The binder covers a broad surface of a response regulator from Pedobacter, taking in two exposed strand segments, the helices beside them and several loops. Hydrophobic side chains lie there among polar and charged ones. The binder, a 64-residue minibinder, meets this surface with a helix and two strands.

Target sequence: MFKKVLIAEDEDFMNDSLGAALEALGIVLEKCDYVSYCDDAFSRVKKAVRDGNPYELLITDLSFKEDFRKQEIPSGSELIKAVREIQPDIKVLVFSVTDLKTTADSLFSGLGINGYVPKNRGAKVHFRSAIQAIYQGKLFYPPNLKRTKGDGIIYELTSTEVIIINLIAEGRSQKWVADYLKEHTIIPYSLSSVEKALSRLKTVFDVSTLAQLICHFKDRGII

Starting binder sequence: MSPEGQRRLFRLGAEGAERMQRRAEARNRREGPRYRATPFVHPAESDDPDLLDVTLRIEFYRPR

All structures and binding outcomes here are computed predictions, with no experimental measurement behind them. Each step changes the current lead, meaning the best binder so far, and is compared with it.

Step 1. What does p.Leu12Ile do in the helix of the starting binder?

Prediction: The change is tolerated, ranking about level with the start, which remains the current lead. Binder Leu12 rests against target Ile163, Tyr180 and His184. Isoleucine keeps Ile163 and His184 but loses Tyr180, which suggests that this contact is dispensable.

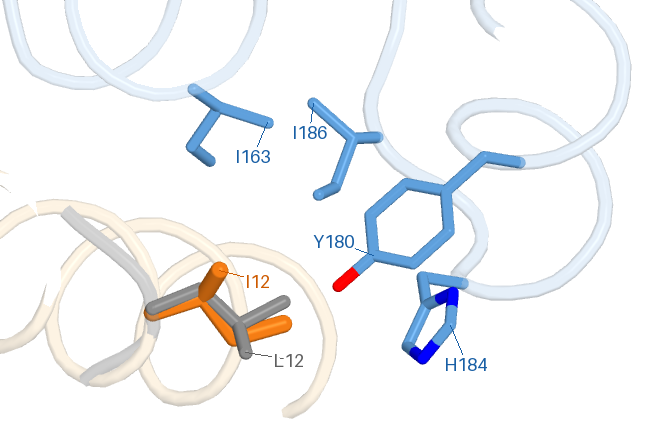
Close-up of p.Leu12Ile, with the old side chain in gray, the new one in orange and target Ile163, Tyr180, His184 and Ile186 in blue. In every panel, a dashed line is a polar contact in that particular model; some don't hold up in repeat predictions, and the text doesn't count them.

Step 2. How does p.Phe40Met fare in the binder's first strand?

Prediction: Methionine is tolerated, without displacing the current lead. Like phenylalanine, it lies against target Phe108, Leu139 and Tyr141. A long, flexible hydrophobic side chain can apparently stand in for the aromatic ring on this patch.

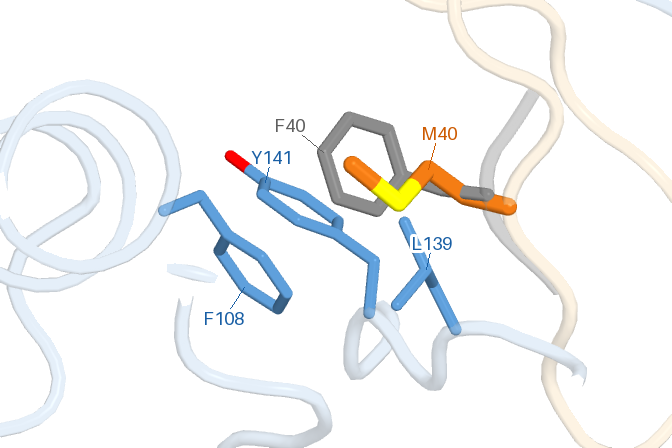
The p.Phe40Met change beside target Phe108, Leu139 and Tyr141.

Step 3. What follows from p.Met20Ala in the binder's helix?

Prediction: This change is damaging and is dropped. Binder Met20 reaches target Asn166, Phe217, Ile222 and Ile223, whereas alanine only grazes Ile222. The hydrogen bond from binder Arg19 to target Asn166 also disappears. A methyl group probably leaves this largely hydrophobic site underfilled.

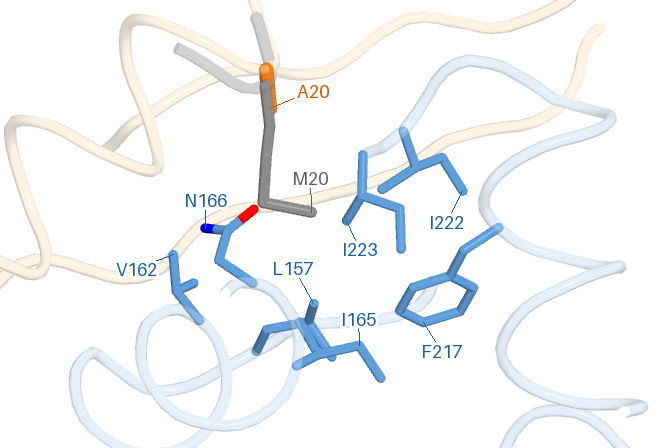
The site of p.Met20Ala, including target Val162, Ile165, Asn166, Phe217, Ile222 and Ile223.

Step 4. How does the binder respond to p.Pro49Leu, in the loop between its strands?

Prediction: Leucine is tolerated, and the current lead stays. The backbone hydrogen bond to target Ser129 survives, and the new side chain meets target Val125. That added hydrophobic contact brings no evident benefit.

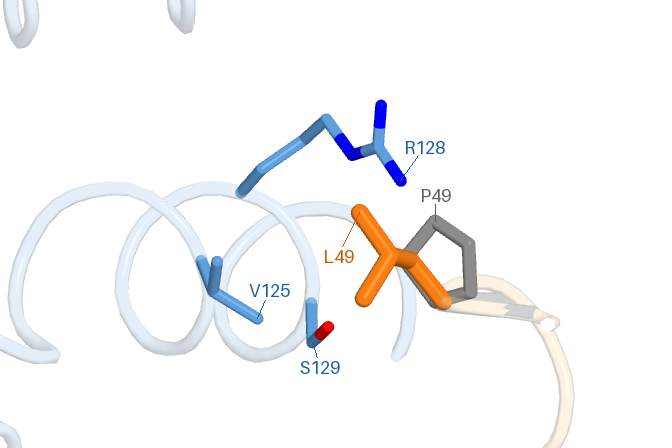
A view of p.Pro49Leu with target Val125, Arg128 and Ser129.

Step 5. What is the effect of p.Ala24Gly in the binder's helix?

Prediction: The change is tolerated but not carried forward. Binder Ala24 forms a backbone hydrogen bond with target Gly221, while glycine only brushes target Gly221 and Ile222. Although glycine generally favors helices less than alanine does, neither that nor the lost bond seems to cost much.

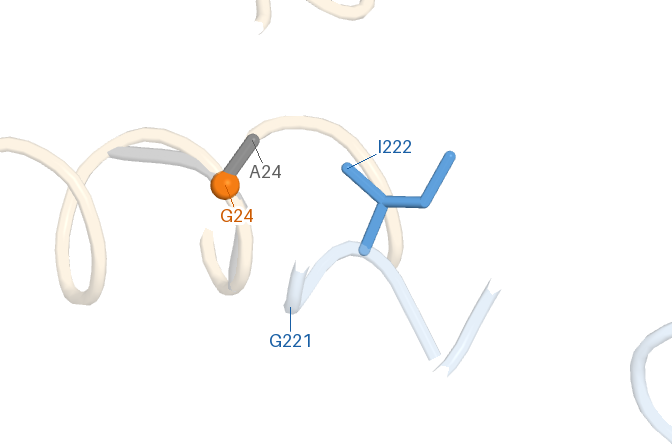
Target Gly221 and Ile222 next to p.Ala24Gly.

Step 6. Where does p.Gly13Gln, also in the helix, leave the design?

Prediction: Glutamine is severely damaging, so the current lead keeps glycine. Binder Gly13 sits in light contact with target Ser159, Val162 and Ile163. Glutamine gains a hydrogen bond to Ser159, but binder Met1 loses target Ile186 and Ile187, and binder Arg8 loses its bond to the backbone of target His184. The likely explanation is that a bulky side chain lacks room here and shifts the helix.

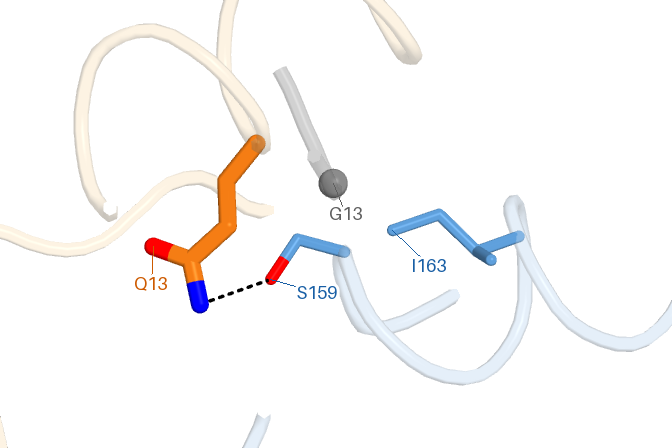
The p.Gly13Gln change with target Ser159 and Ile163.

Step 7. What happens with p.Leu9Glu, early in the binder's helix?

Prediction: The charge is tolerated, leaving the current lead in place. Binder Leu9 touches target Ser159, Thr160 and Ile186. Glutamate stays against Ile186 and hydrogen-bonds to Ser159 and Thr160, so this partly polar site seems to accept either chemistry.

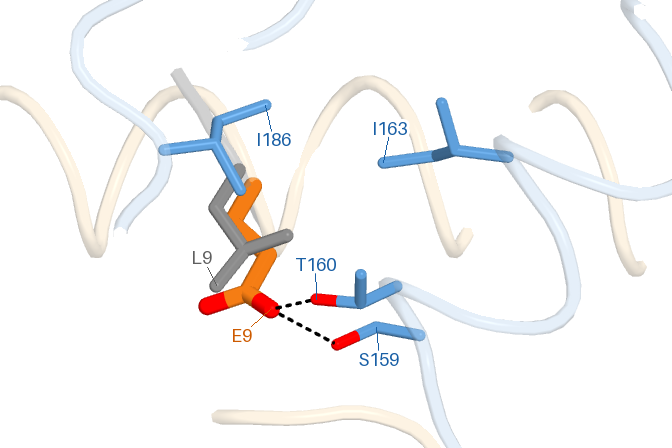
Close-up of p.Leu9Glu among target Ser159, Thr160, Ile163 and Ile186.

Step 8. How does p.Gly5His + p.Val41Tyr, spanning the helix and first strand, compare?

Prediction: Together the changes are tolerated, and neither is retained. Histidine settles against target Thr185, which glycine hardly reaches. Tyrosine keeps the backbone hydrogen bonds to target Leu139 and Tyr141 and the contact with Lys138, but loses Phe140. The preserved strand pairing may be why the ranking holds.

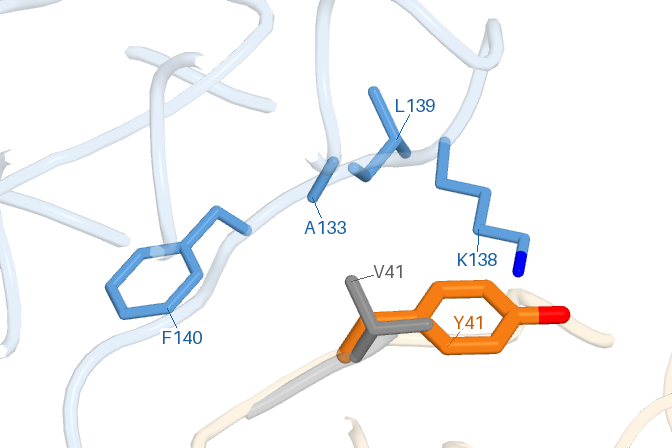
The p.Val41Tyr change near target Ala133, Lys138, Leu139 and Phe140.

Step 9. What comes of p.Gly5Asp, near the beginning of the helix?

Prediction: Aspartate is tolerated, with no change of current lead. Like histidine, it contacts target Thr185, and again binder Arg8 loses its hydrogen bond to that residue. A side chain here may simply trade one interaction for another.

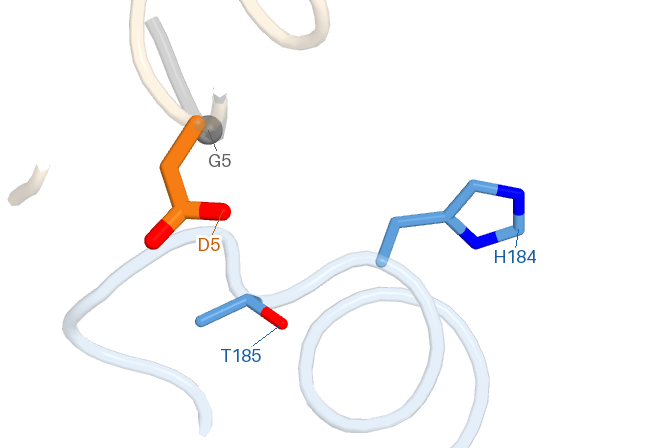
Target His184 and Thr185 alongside p.Gly5Asp.

Step 10. What does p.Phe40Leu do in the first strand?

Prediction: The change is strongly damaging and is set aside. Where binder Phe40 spans target Phe108, Leu139 and Tyr141, leucine holds only Tyr141. Since methionine covers the whole patch and is tolerated, reach and shape appear to matter beyond hydrophobicity alone.

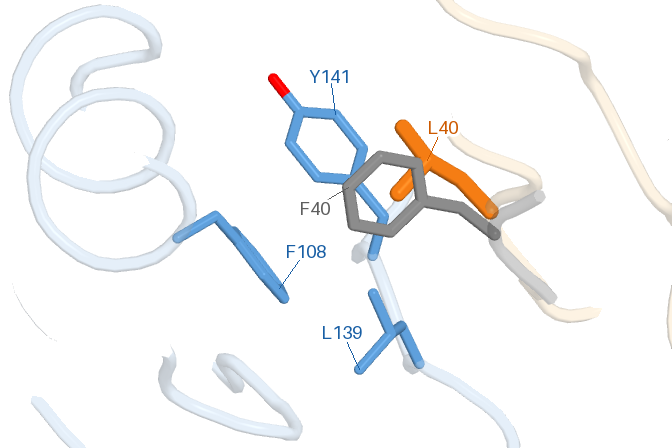
A view of p.Phe40Leu with target Phe108, Leu139 and Tyr141.

Step 11. How does p.Pro49Ile fare in the binder's loop?

Prediction: Isoleucine is tolerated, and the current lead stands. It meets target Val125, as leucine does, but gives up the backbone hydrogen bond to target Ser129. With both variants ranking close to proline, this position looks permissive toward hydrophobic replacements.

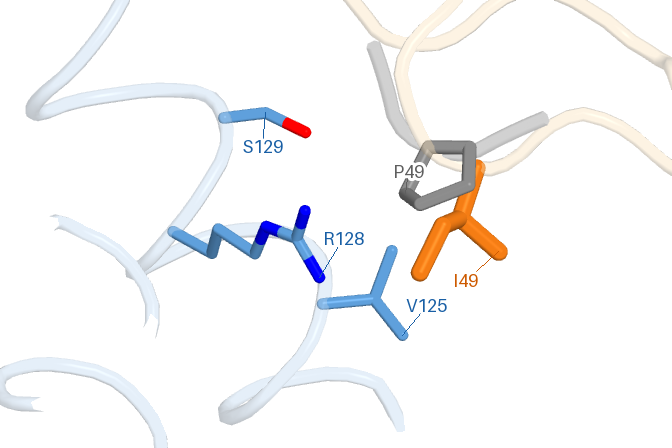
The site of p.Pro49Ile, with target Val125, Arg128 and Ser129.

Step 12. What is the effect of p.Pro43Leu in the first strand?

Prediction: This is a damaging change, and proline stays. Binder Pro43 nestles against target His126 and Phe140, while leucine finds no lasting contact. Binder Phe40 also loses target Leu139. The compact proline ring probably fits this spot and helps set the path of the strand.

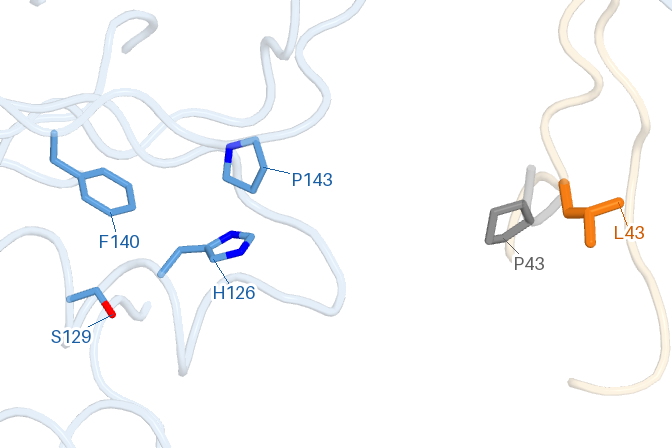
The p.Pro43Leu change with target His126, Ser129, Phe140 and Pro143.

Step 13. What follows from p.Arg19Met in the binder's helix?

Prediction: Methionine is tolerated but not adopted. Arginine hydrogen-bonds to target Asn166, and methionine leans on the same residue instead. Neither the positive charge nor that bond seems essential.

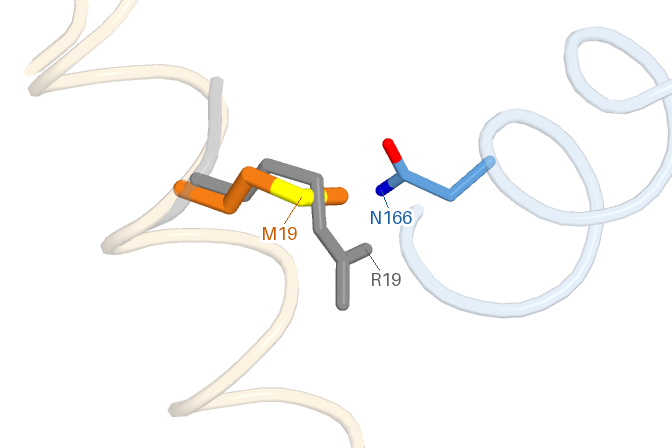
Target Asn166 beside p.Arg19Met.

Step 14. How does the design respond to p.Tyr35Trp in the first strand?

Prediction: Tryptophan is advantageous, and this variant becomes the current lead. Both aromatic side chains lie against target Arg220. The larger indole may offer arginine a better face for stacking or a cation–π interaction. The contacts alone do not explain the gain, however, as no new partner appears and binder Arg57 loses a hydrogen bond to target Tyr141.

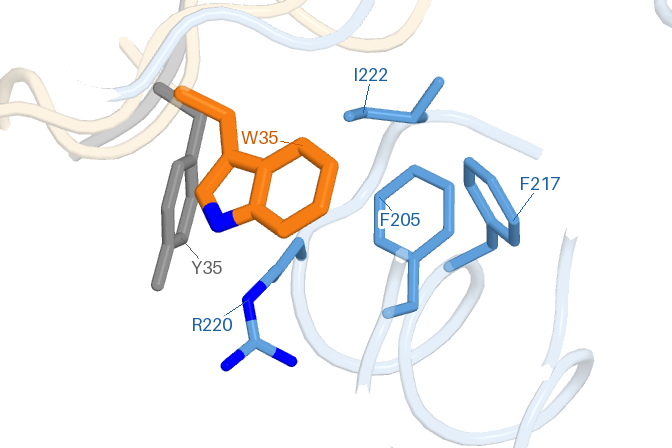
Close-up of p.Tyr35Trp with target Phe205, Phe217, Arg220 and Ile222.

Step 15. What happens with p.Ala24Val in the helix?

Prediction: The change is advantageous and joins Trp35 in the current lead. Valine keeps the backbone hydrogen bond to target Gly221 and adds packing against Ile222. Nearby, binder Met20 exchanges target Phe217 and Ile223 for Val162 and Ile165. Given that glycine and alanine rank alike, valine may be the only one of the three large enough to gain useful hydrophobic contact.

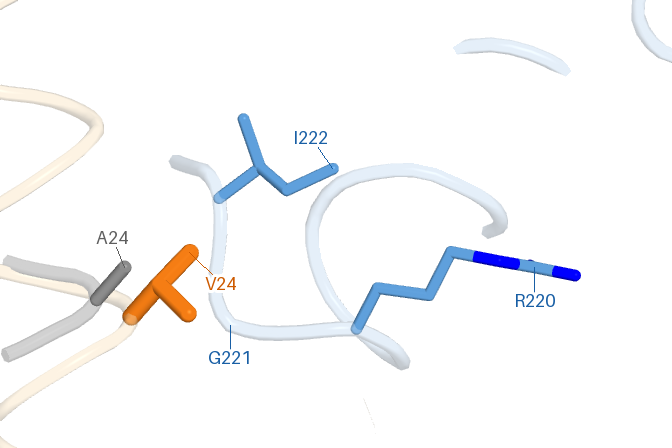
The p.Ala24Val change beside target Arg220, Gly221 and Ile222.

Step 16. Where does p.Pro43Ile, in the first strand, leave the design?

Prediction: Isoleucine is severely damaging and is discarded. In the current lead, binder Pro43 touches target Phe140 and Pro143. The variant cannot be placed on the target with confidence, so its contacts cannot be interpreted. Together with the leucine result, this suggests a need for proline's shape or backbone restraint.

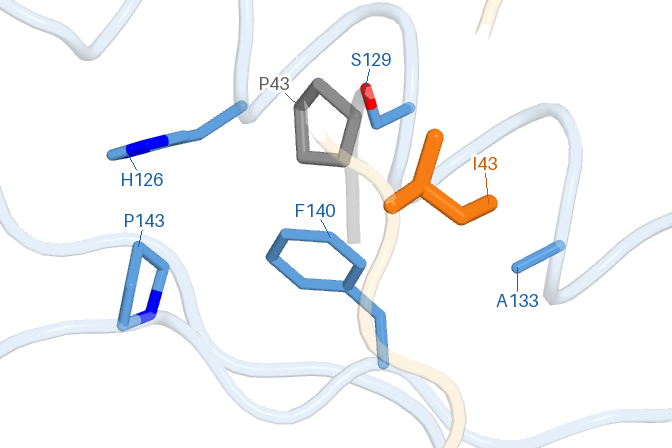
A view of p.Pro43Ile with target His126, Ser129, Ala133, Phe140 and Pro143.

Step 17. How does p.Arg36Gln + p.Phe60Pro, one change in each strand, compare?

Prediction: The pair is advantageous, and both changes enter the current lead. Binder Arg36 only skims target Ser109, and glutamine has no stable partner. Binder Phe60 makes a backbone hydrogen bond with target Ile153, which proline scarcely touches. Elsewhere, binder Val24 gains contact with target Gly221, and binder Arg27 bonds to the backbone of target Lys218 while leaving Arg220. These shifts do not clearly account for the improvement, and neither change can be credited alone.

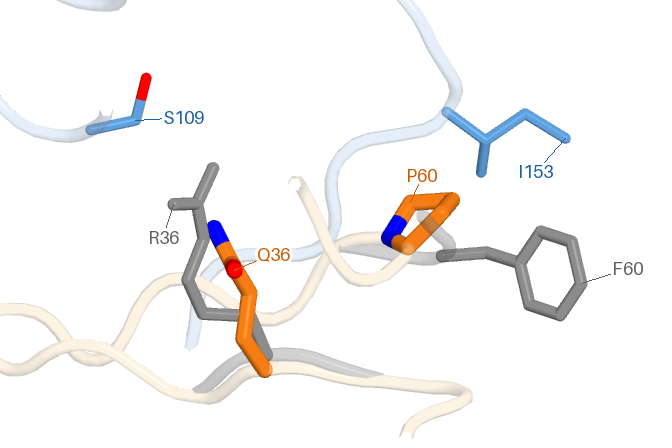
The changes p.Arg36Gln + p.Phe60Pro with target Ser109 and Ile153.

Step 18. What does p.Val54Thr do in the binder's second strand?

Prediction: Threonine is strongly damaging, so valine remains. Binder Val54 both packs against target Ser159 and pairs with its backbone. Threonine still hydrogen-bonds to Ser159 through its own backbone, but the packing and the backbone pairing are gone. Binder Phe10 and Glu18 also lose their contacts with target Lys138. As the two side chains are similar in size, replacing a methyl with a hydroxyl may unsettle how the binder sits.

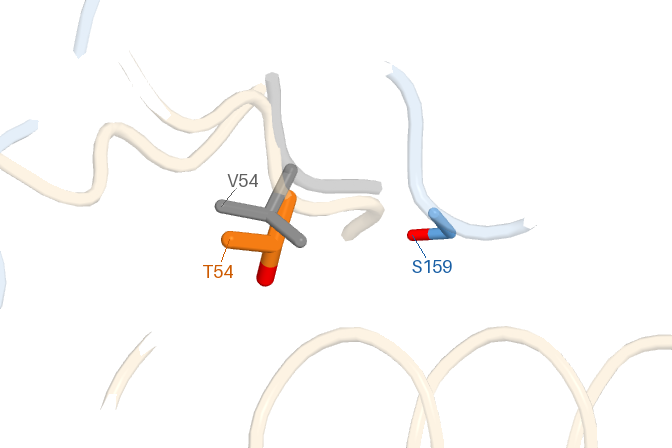
Target Ser159 next to p.Val54Thr.

The best design overall is the current lead from step 17, carrying p.Ala24Val + p.Tyr35Trp + p.Arg36Gln + p.Phe60Pro. It is predicted to be far better than the start, and its interface is modelled with confidence.

Final binder sequence: MSPEGQRRLFRLGAEGAERMQRRVEARNRREGPRWQATPFVHPAESDDPDLLDVTLRIEPYRPR

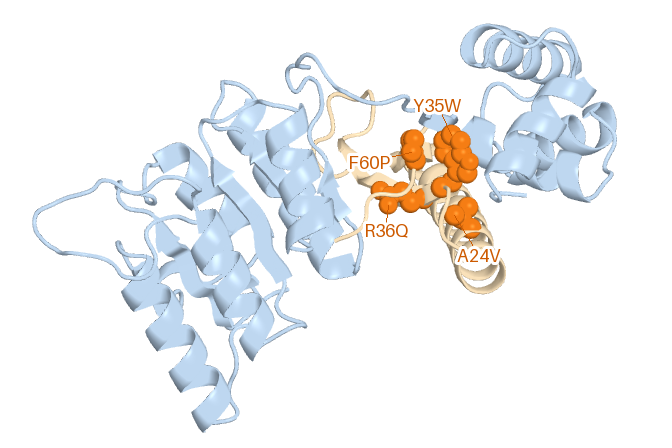
The whole final complex, with the target in pale blue, the binder in pale orange and side chains that differ from the start as orange spheres.

Against this target, the predictions favor a binder that pairs its backbone with both strand segments: binder Val41 with target Leu139 and Tyr141, and binder Val54, Leu56 and Ile58 with target Ser159, Leu157 and Tyr155. Along the binder's strands, they favor tryptophan at 35 against target Arg220, phenylalanine or methionine at 40 across target Phe108, Leu139 and Tyr141, proline at 43 and valine at 54. Binder Gln36 and Pro60 are supported only as a pair.

On the binder's helix, the predictions favor glycine at 13, where space appears tight, along with a long hydrophobic side chain such as methionine at 20 and valine at 24, both against target Ile222. Binder positions 5, 9, 12, 19, 41 and 49 accept the replacements tried, without clear gain. The changes to avoid, by these predictions, are added bulk at 13, a shortened side chain at 20, leucine at 40, leucine or isoleucine at 43, and polar threonine at 54.